Shaping a nanobody to fit an ArsR-type protein

The target is an HTH arsR-type domain-containing protein from Spirochaetales, and the sequence used here may be just one domain of it. The site spans parts of helices, strands and connecting loops, where acidic side chains lie among aromatic and sulfur-containing ones. Everything here is in silico: the structures are modelled, and each binding outcome is a prediction, not a measurement.

The target sequence: MEIDFAKGSLILKAIADPTRICIVHILSCDEMCVCDLQEYFKLTQPTLSHHLGQLKAVGVVTSRREGKWMYYSINRDVVKFLTGFLDSVFLPGSECLCRTLETFGTGKETSC

The starting binder, a 112-residue nanobody: EVQLVESGGGLVQAGGSLRLSCVASGIDIGEGSKAWYRQPPGNERDWVATINRVSPHYADSVKGRFTVSRDNAKNTLYLQMNSLEPEDTATYYCWDQRNDIWGQGTLVTVSS

Nanobody positions are numbered straight along the chain, not by an antibody scheme. At the start, its CDR2 loop lies against target D30, M32, D36, Y40, W69 and Y71, while CDR1 and CDR3 meet the target's C29 to E31 stretch. Framework residues Y37 and W47 reach target E66. A script picks the substitutions, and each candidate is built on the running best and compared with it.

The first candidate combines R53→S in CDR2 with Q97→Y in CDR3. R53 forms a salt bridge with target D30, and Q97 rests against target E31. Predicted binding is improved. S53 hydrogen bonds to target D30 and Y40. Y97 lies along target C29, D30, E31 and S73, hydrogen bonds to the backbone of L27 and I74, and bonds to R76 through its own backbone. A broad ring with a polar tip plausibly suits this patch, though the two changes share the credit. Both are carried forward.

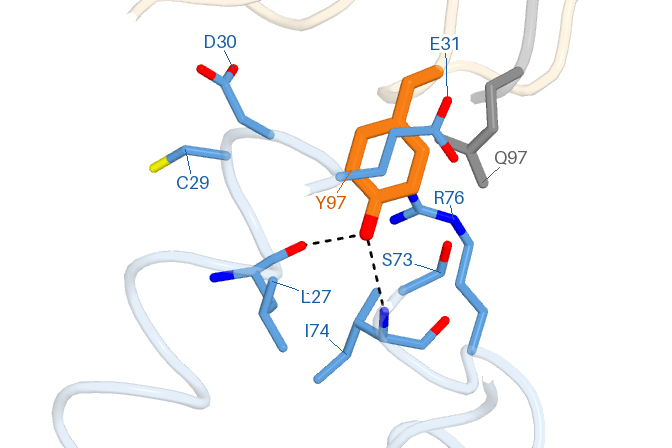
Q97→Y beside target L27, C29, D30, E31, S73, I74 and R76, with the old side chain gray, the new one orange and target residues blue. Each close-up shows one of several predicted models, with close polar atoms joined by dashes; a bond that most other predictions lack is treated as absent in the text.

Next come V54→I and R98→I. V54 sits against target M32, D36, E39 and Y40, while R98 touches target C29 and hydrogen bonds to its backbone. Predicted binding is essentially unchanged, so the running best stays. I54 has the same neighbors as the valine, and I98 keeps touching C29 without the hydrogen bond. Both spots appear to tolerate isoleucine.

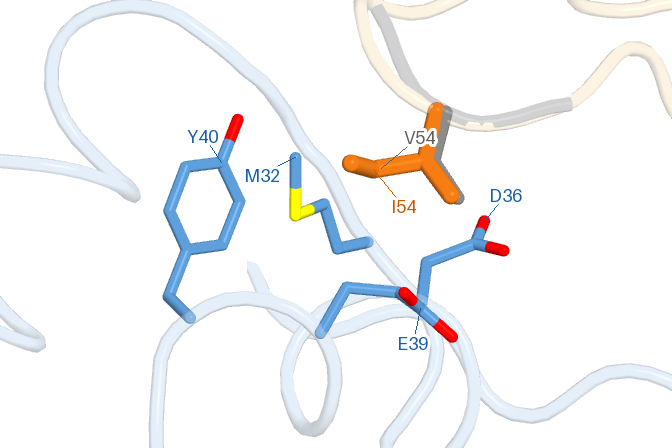
V54→I with target M32, D36, E39 and Y40.

R98→I is then paired with H57→R. In CDR2, H57 hydrogen bonds to target D36 and leans on W69 and Y71. Predicted binding stays about level, and neither change is kept. R57 makes a salt bridge with D36 and still meets both rings, but binder S53 loses bonds to target D30 and Y40, which may offset any gain.

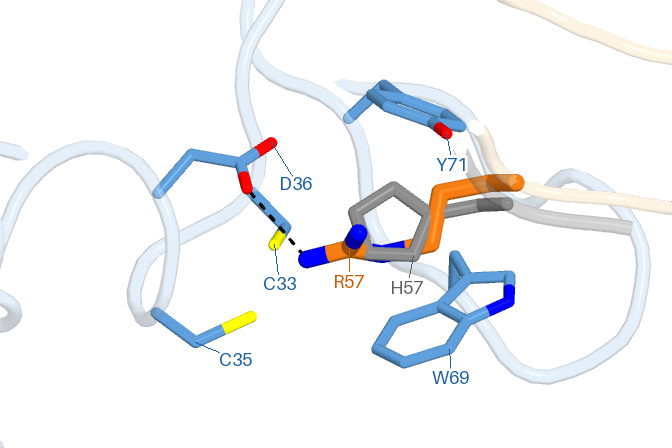
H57→R among target C33, C35, D36, W69 and Y71.

Another candidate carries S53→V, H57→M and W95→H. S53 bonds to target D30 and Y40, H57 bonds to D36, and W95 in CDR3 rests on target E31. The set is computed to be strongly unfavorable. No reliable bound arrangement emerges, so there are no new contacts to read. Removing polar partners of both aspartates is one possible cause.

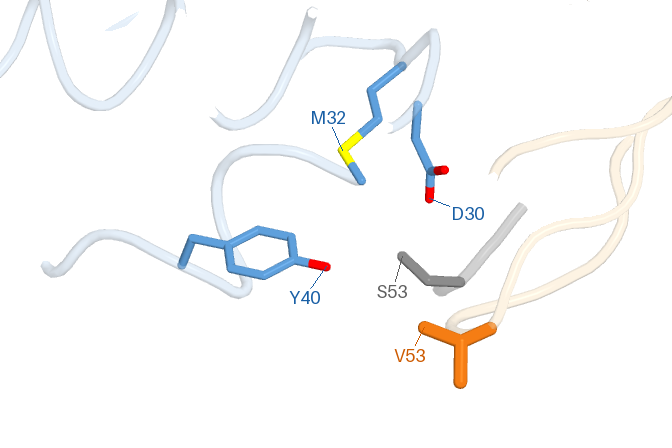
S53→V laid onto the earlier design's pose, near target D30, M32 and Y40.

S53→K and H57→R place positive charges at those same partners of target D30 and D36. Predicted binding hardly moves, and the running best stands. R57 again pairs with D36, but K53 only grazes D30 and Y40, and binder S55 loses its bond to D36. A positive charge near an acid evidently need not form a salt bridge.

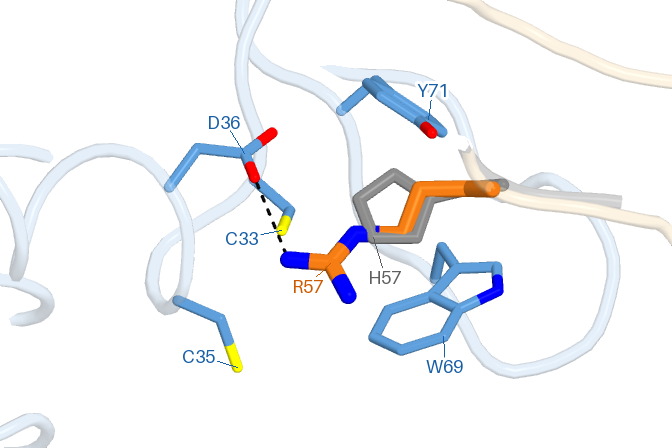
H57→R with target C33, C35, D36, W69 and Y71 around it.

The next candidate makes S53→L, S55→K and Y97→T. The serines bond to target D30 and Y40 and to D36, respectively, and Y97 covers the patch between target L27 and R76. Predicted binding is about the same, and the candidate is set aside. L53 lies against target C29 and D30, K55 forms a salt bridge with E39, and T97 bonds to E31 and touches R64. The new contacts may compensate for the lost tyrosine.

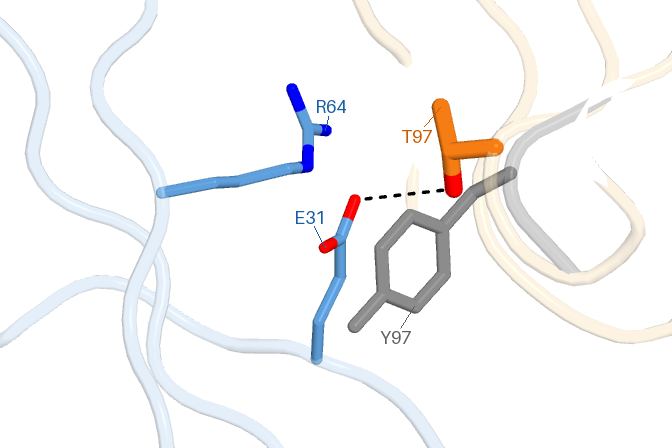
Y97→T near target E31 and R64, with the old binder laid onto the new pose.

V54→I, P56→I and H57→R follow, all in CDR2. V54 touches target M32, D36, E39 and Y40, P56 has no lasting target contact, and H57 bonds to D36. This combination is computed to be favorable and becomes the running best. I54 stays against D36, E39 and Y40, R57 pairs with D36 while touching C33 and W69, and I56 makes no consistent contact. The changes at 54 and 57 have each appeared in neutral candidates, so replacing the proline might let the loop settle better, but nothing isolates that effect.

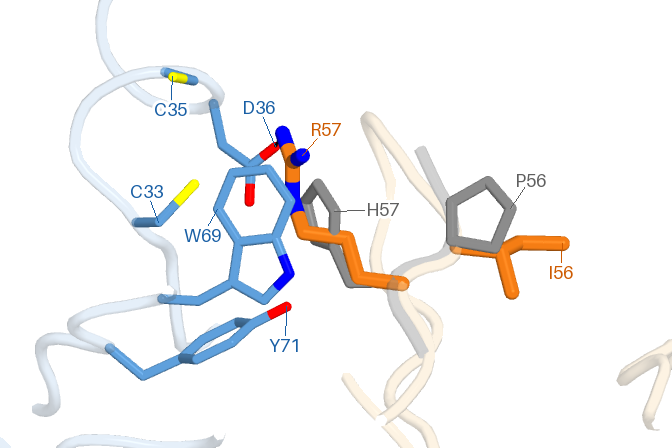
H57→R and P56→I, shown with target C33, C35, D36, W69 and Y71.

In CDR3, Y97→H and R98→K replace the tyrosine bonded to the target backbone at L27 and I74 and the arginine bonded to it at C29. Predicted binding is reduced, and the pair is dropped. H97 meets target E31 and R64 instead, and K98 has no persistent partner. The likely cost is the loop's hold around C29, with no new salt bridge to make up for it.

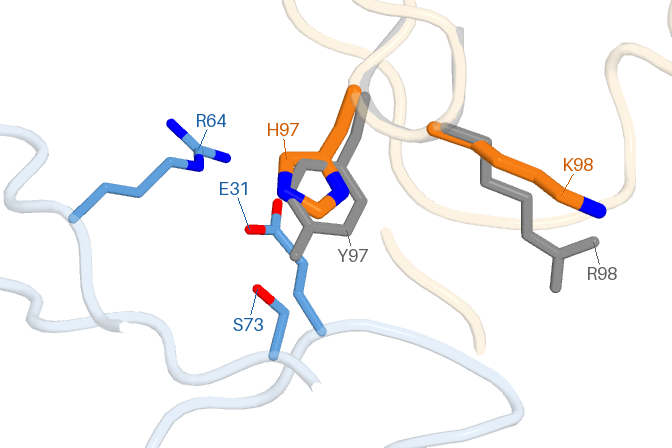
Y97→H and R98→K near target E31, R64 and S73, with the old binder laid onto the new pose.

Binder E31→I, in CDR1, is tried with R98→I. The binder's E31 has no stable target contact, and R98 touches and bonds to target C29. Here predicted binding is improved, and both substitutions join the running best. I98 rests on C29 and bonds through its backbone to target R76, while I31 remains uninvolved. Binder S33 gains a backbone-to-backbone bond with C29, and binder N52 and I54 now touch target M32. Shedding a negative charge near an acidic site may help, but R98→I has also appeared in neutral candidates, and the contacts do not settle the cause.

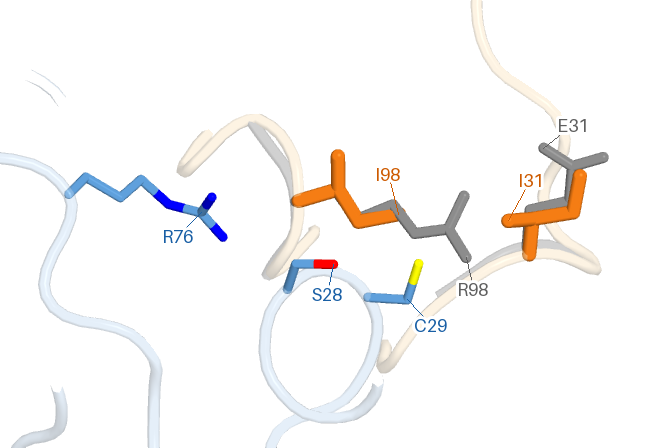
Binder R98→I and E31→I, with target S28, C29 and R76.

N52→R and R57→Y alter two CDR2 partners of target D36. N52 hydrogen bonds to that aspartate and to the backbone of target E31, and R57 supplies the salt bridge. Predicted binding falls sharply, with no dependable pose, and the pair is discarded. Arginine may be too long for the asparagine's place, and tyrosine cannot supply the charge at 57.

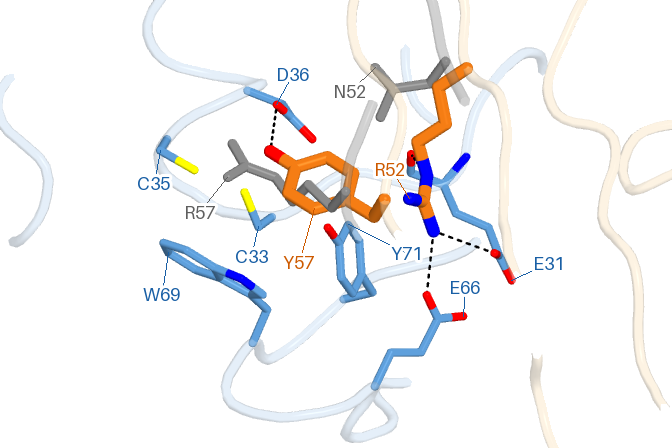
N52→R and R57→Y with target E31, C33, C35, D36, E66, W69 and Y71.

Then come S53→T, I54→F and Y97→F. S53 bonds to target D30, I54 lies against M32, D36, E39 and Y40, and Y97 bonds to the backbone of L27 and I74. The trio is computed to be highly unfavorable. T53 keeps a side-chain bond to D30 and F54 keeps the same neighbors. F97 covers much the same patch but lacks the hydroxyl for those backbone bonds, and binder Y37 loses target E66. The missing hydroxyl may matter, yet an earlier candidate lost the tyrosine without penalty, so extra bulk at 53 and 54 could also contribute.

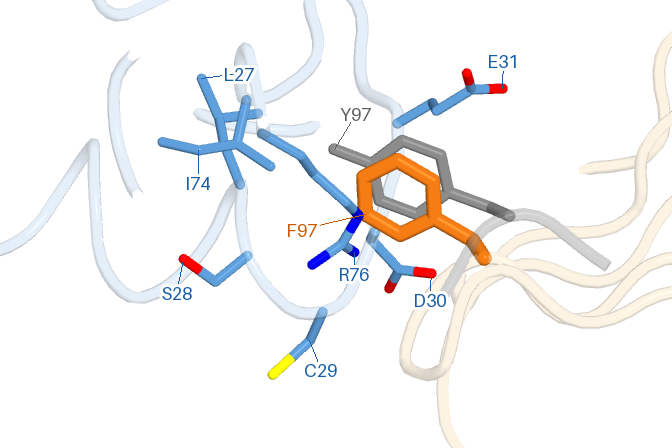
Y97→F beside target L27, S28, C29, D30, E31, I74 and R76.

In CDR1, the next pair is G32→S and S33→K. Binder G32 only brushes target C29 and D30, whereas S33 hydrogen bonds along C29, D30 and E31. Predicted binding is reduced, so neither is kept. S32 touches D30, and K33 forms salt bridges with target E31 and E66 but comes close to the positive R64. Most of the serine's bonds disappear, suggesting that its close fit is worth more than the added charge pairs.

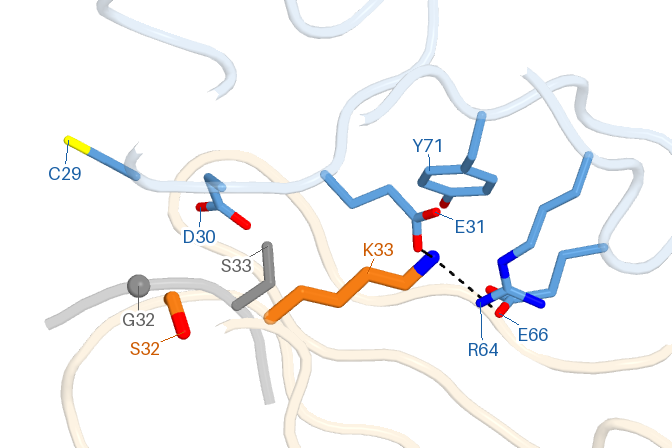
Binder S33→K and G32→S with target C29, D30, E31, R64, E66 and Y71.

N52→G is combined with Y58→I. N52 touches target D30 and M32 and bonds to E31 and D36, while Y58 just skims W69. The result is a large reduction in predicted binding. G52 scarcely reaches D30, I58 has no regular contact, and binder T50 and I54 lose target Y71 and M32, respectively. Losing the asparagine's bonds is the likelier explanation, although Y58 could support the loop's shape.

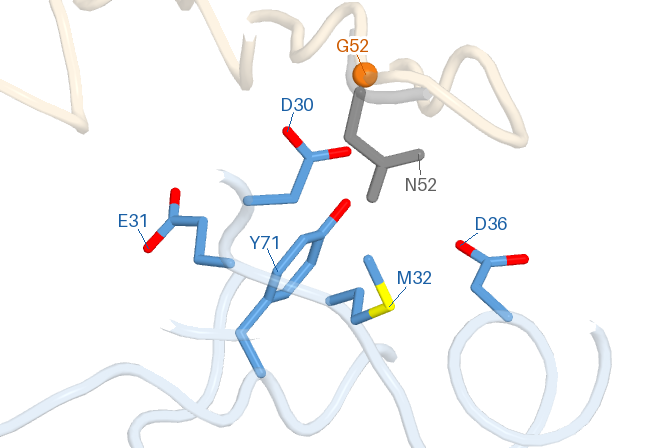
N52→G with target D30, E31, M32, D36 and Y71.

Binder G32→D and R57→L change a glycine at the edge of target C29 and D30 and the arginine paired with D36. They are computed to be very unfavorable, and no credible complex is found. The aspartate would bring a negative charge near D30, and leucine cannot pair with D36, so either could be responsible.

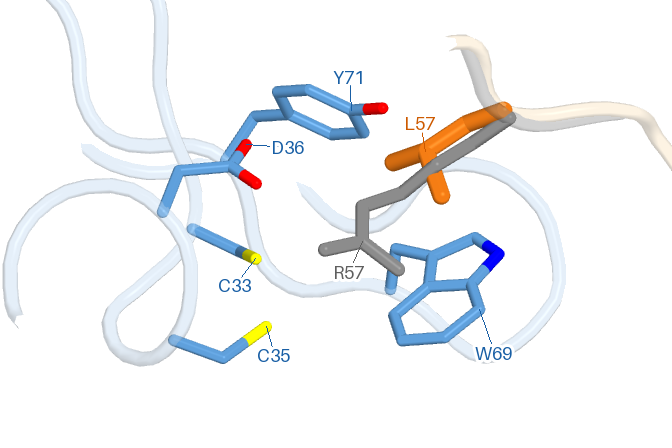
R57→L laid onto the earlier design's pose, among target C33, C35, D36, W69 and Y71.

N52→F and Y97→T replace the asparagine linking target E31 and D36 and the tyrosine linking L27 and I74. Predicted binding is greatly reduced. F52 lies on target E31 and Y71 without hydrogen bonds, T97 shifts to E31 and R64, and binder S33 loses bonds to C29 and D30. Because T97 was tolerated in different company, suspicion falls more on position 52.

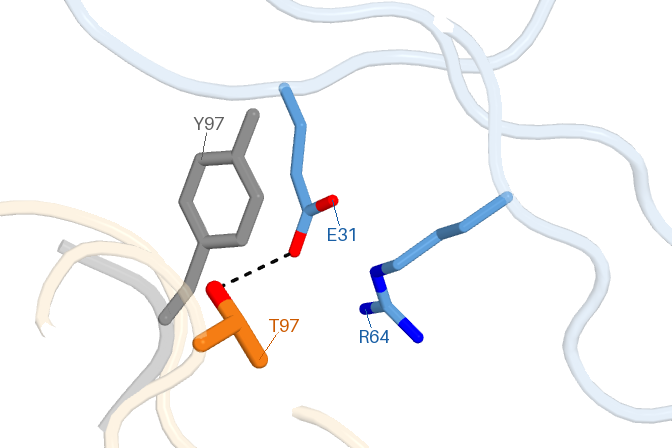
Y97→T by target E31 and R64, with the old binder laid onto the new pose.

Binder S33→I and S53→F exchange two serines that hydrogen bond to target D30 for larger nonpolar residues. Predicted binding drops steeply, and the model finds no convincing placement. Crowding D30 while removing its hydroxyl partners is a plausible reason. Leucine was tolerated at 53, which points toward position 33 without clearing the phenylalanine.

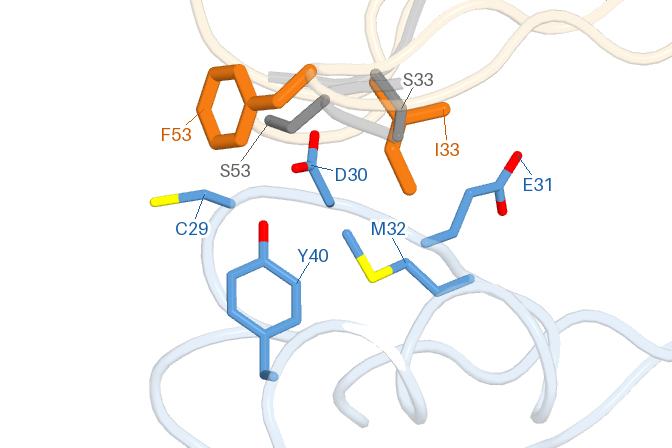
Binder S33→I and S53→F laid onto the earlier design's pose, with target C29, D30, E31, M32 and Y40.

The overall best is the candidate that added E31→I and R98→I, and it also carries R53→S, V54→I, P56→I, H57→R and Q97→Y. Its predicted binding is greatly improved over the start, and the modelled interface is moderately confident.

Its sequence: EVQLVESGGGLVQAGGSLRLSCVASGIDIGIGSKAWYRQPPGNERDWVATINSISIRYADSVKGRFTVSRDNAKNTLYLQMNSLEPEDTATYYCWDYINDIWGQGTLVTVSS

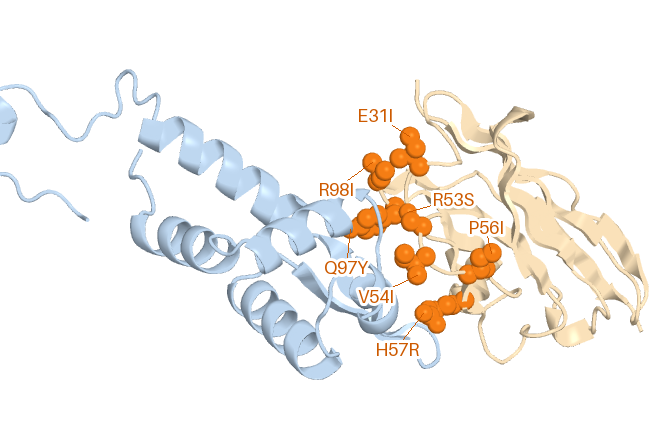
The whole final complex, with the target pale blue, the binder pale orange and side chains that differ from the start as orange spheres.

The predictions favor a binder that meets the target's C29 to E31 stretch and D36 with well-placed polar groups. That means a small serine at binder position 33, asparagine at 52, and arginine or histidine at 57. Valine or isoleucine at 54 suits the surface around target M32 and Y40. In CDR3, the favored pairing is tyrosine at 97, reaching the target backbone at L27 and I74, with isoleucine at 98 against C29. Framework Y37 and W47 cover target E66 and W69. Position 53 is more permissive, with serine in the best design, and the isoleucines at 31 and 56 accompany predicted gains without steady contacts of their own.

The predictions weigh against replacing N52, enlarging S33, or putting methionine, leucine or tyrosine at 57, with the caveat that each was tried only alongside other changes. Nor do they reliably reward extra positive charge on the binder. At this acidic site, they appear to favor keeping close-fitting hydrogen bonds intact.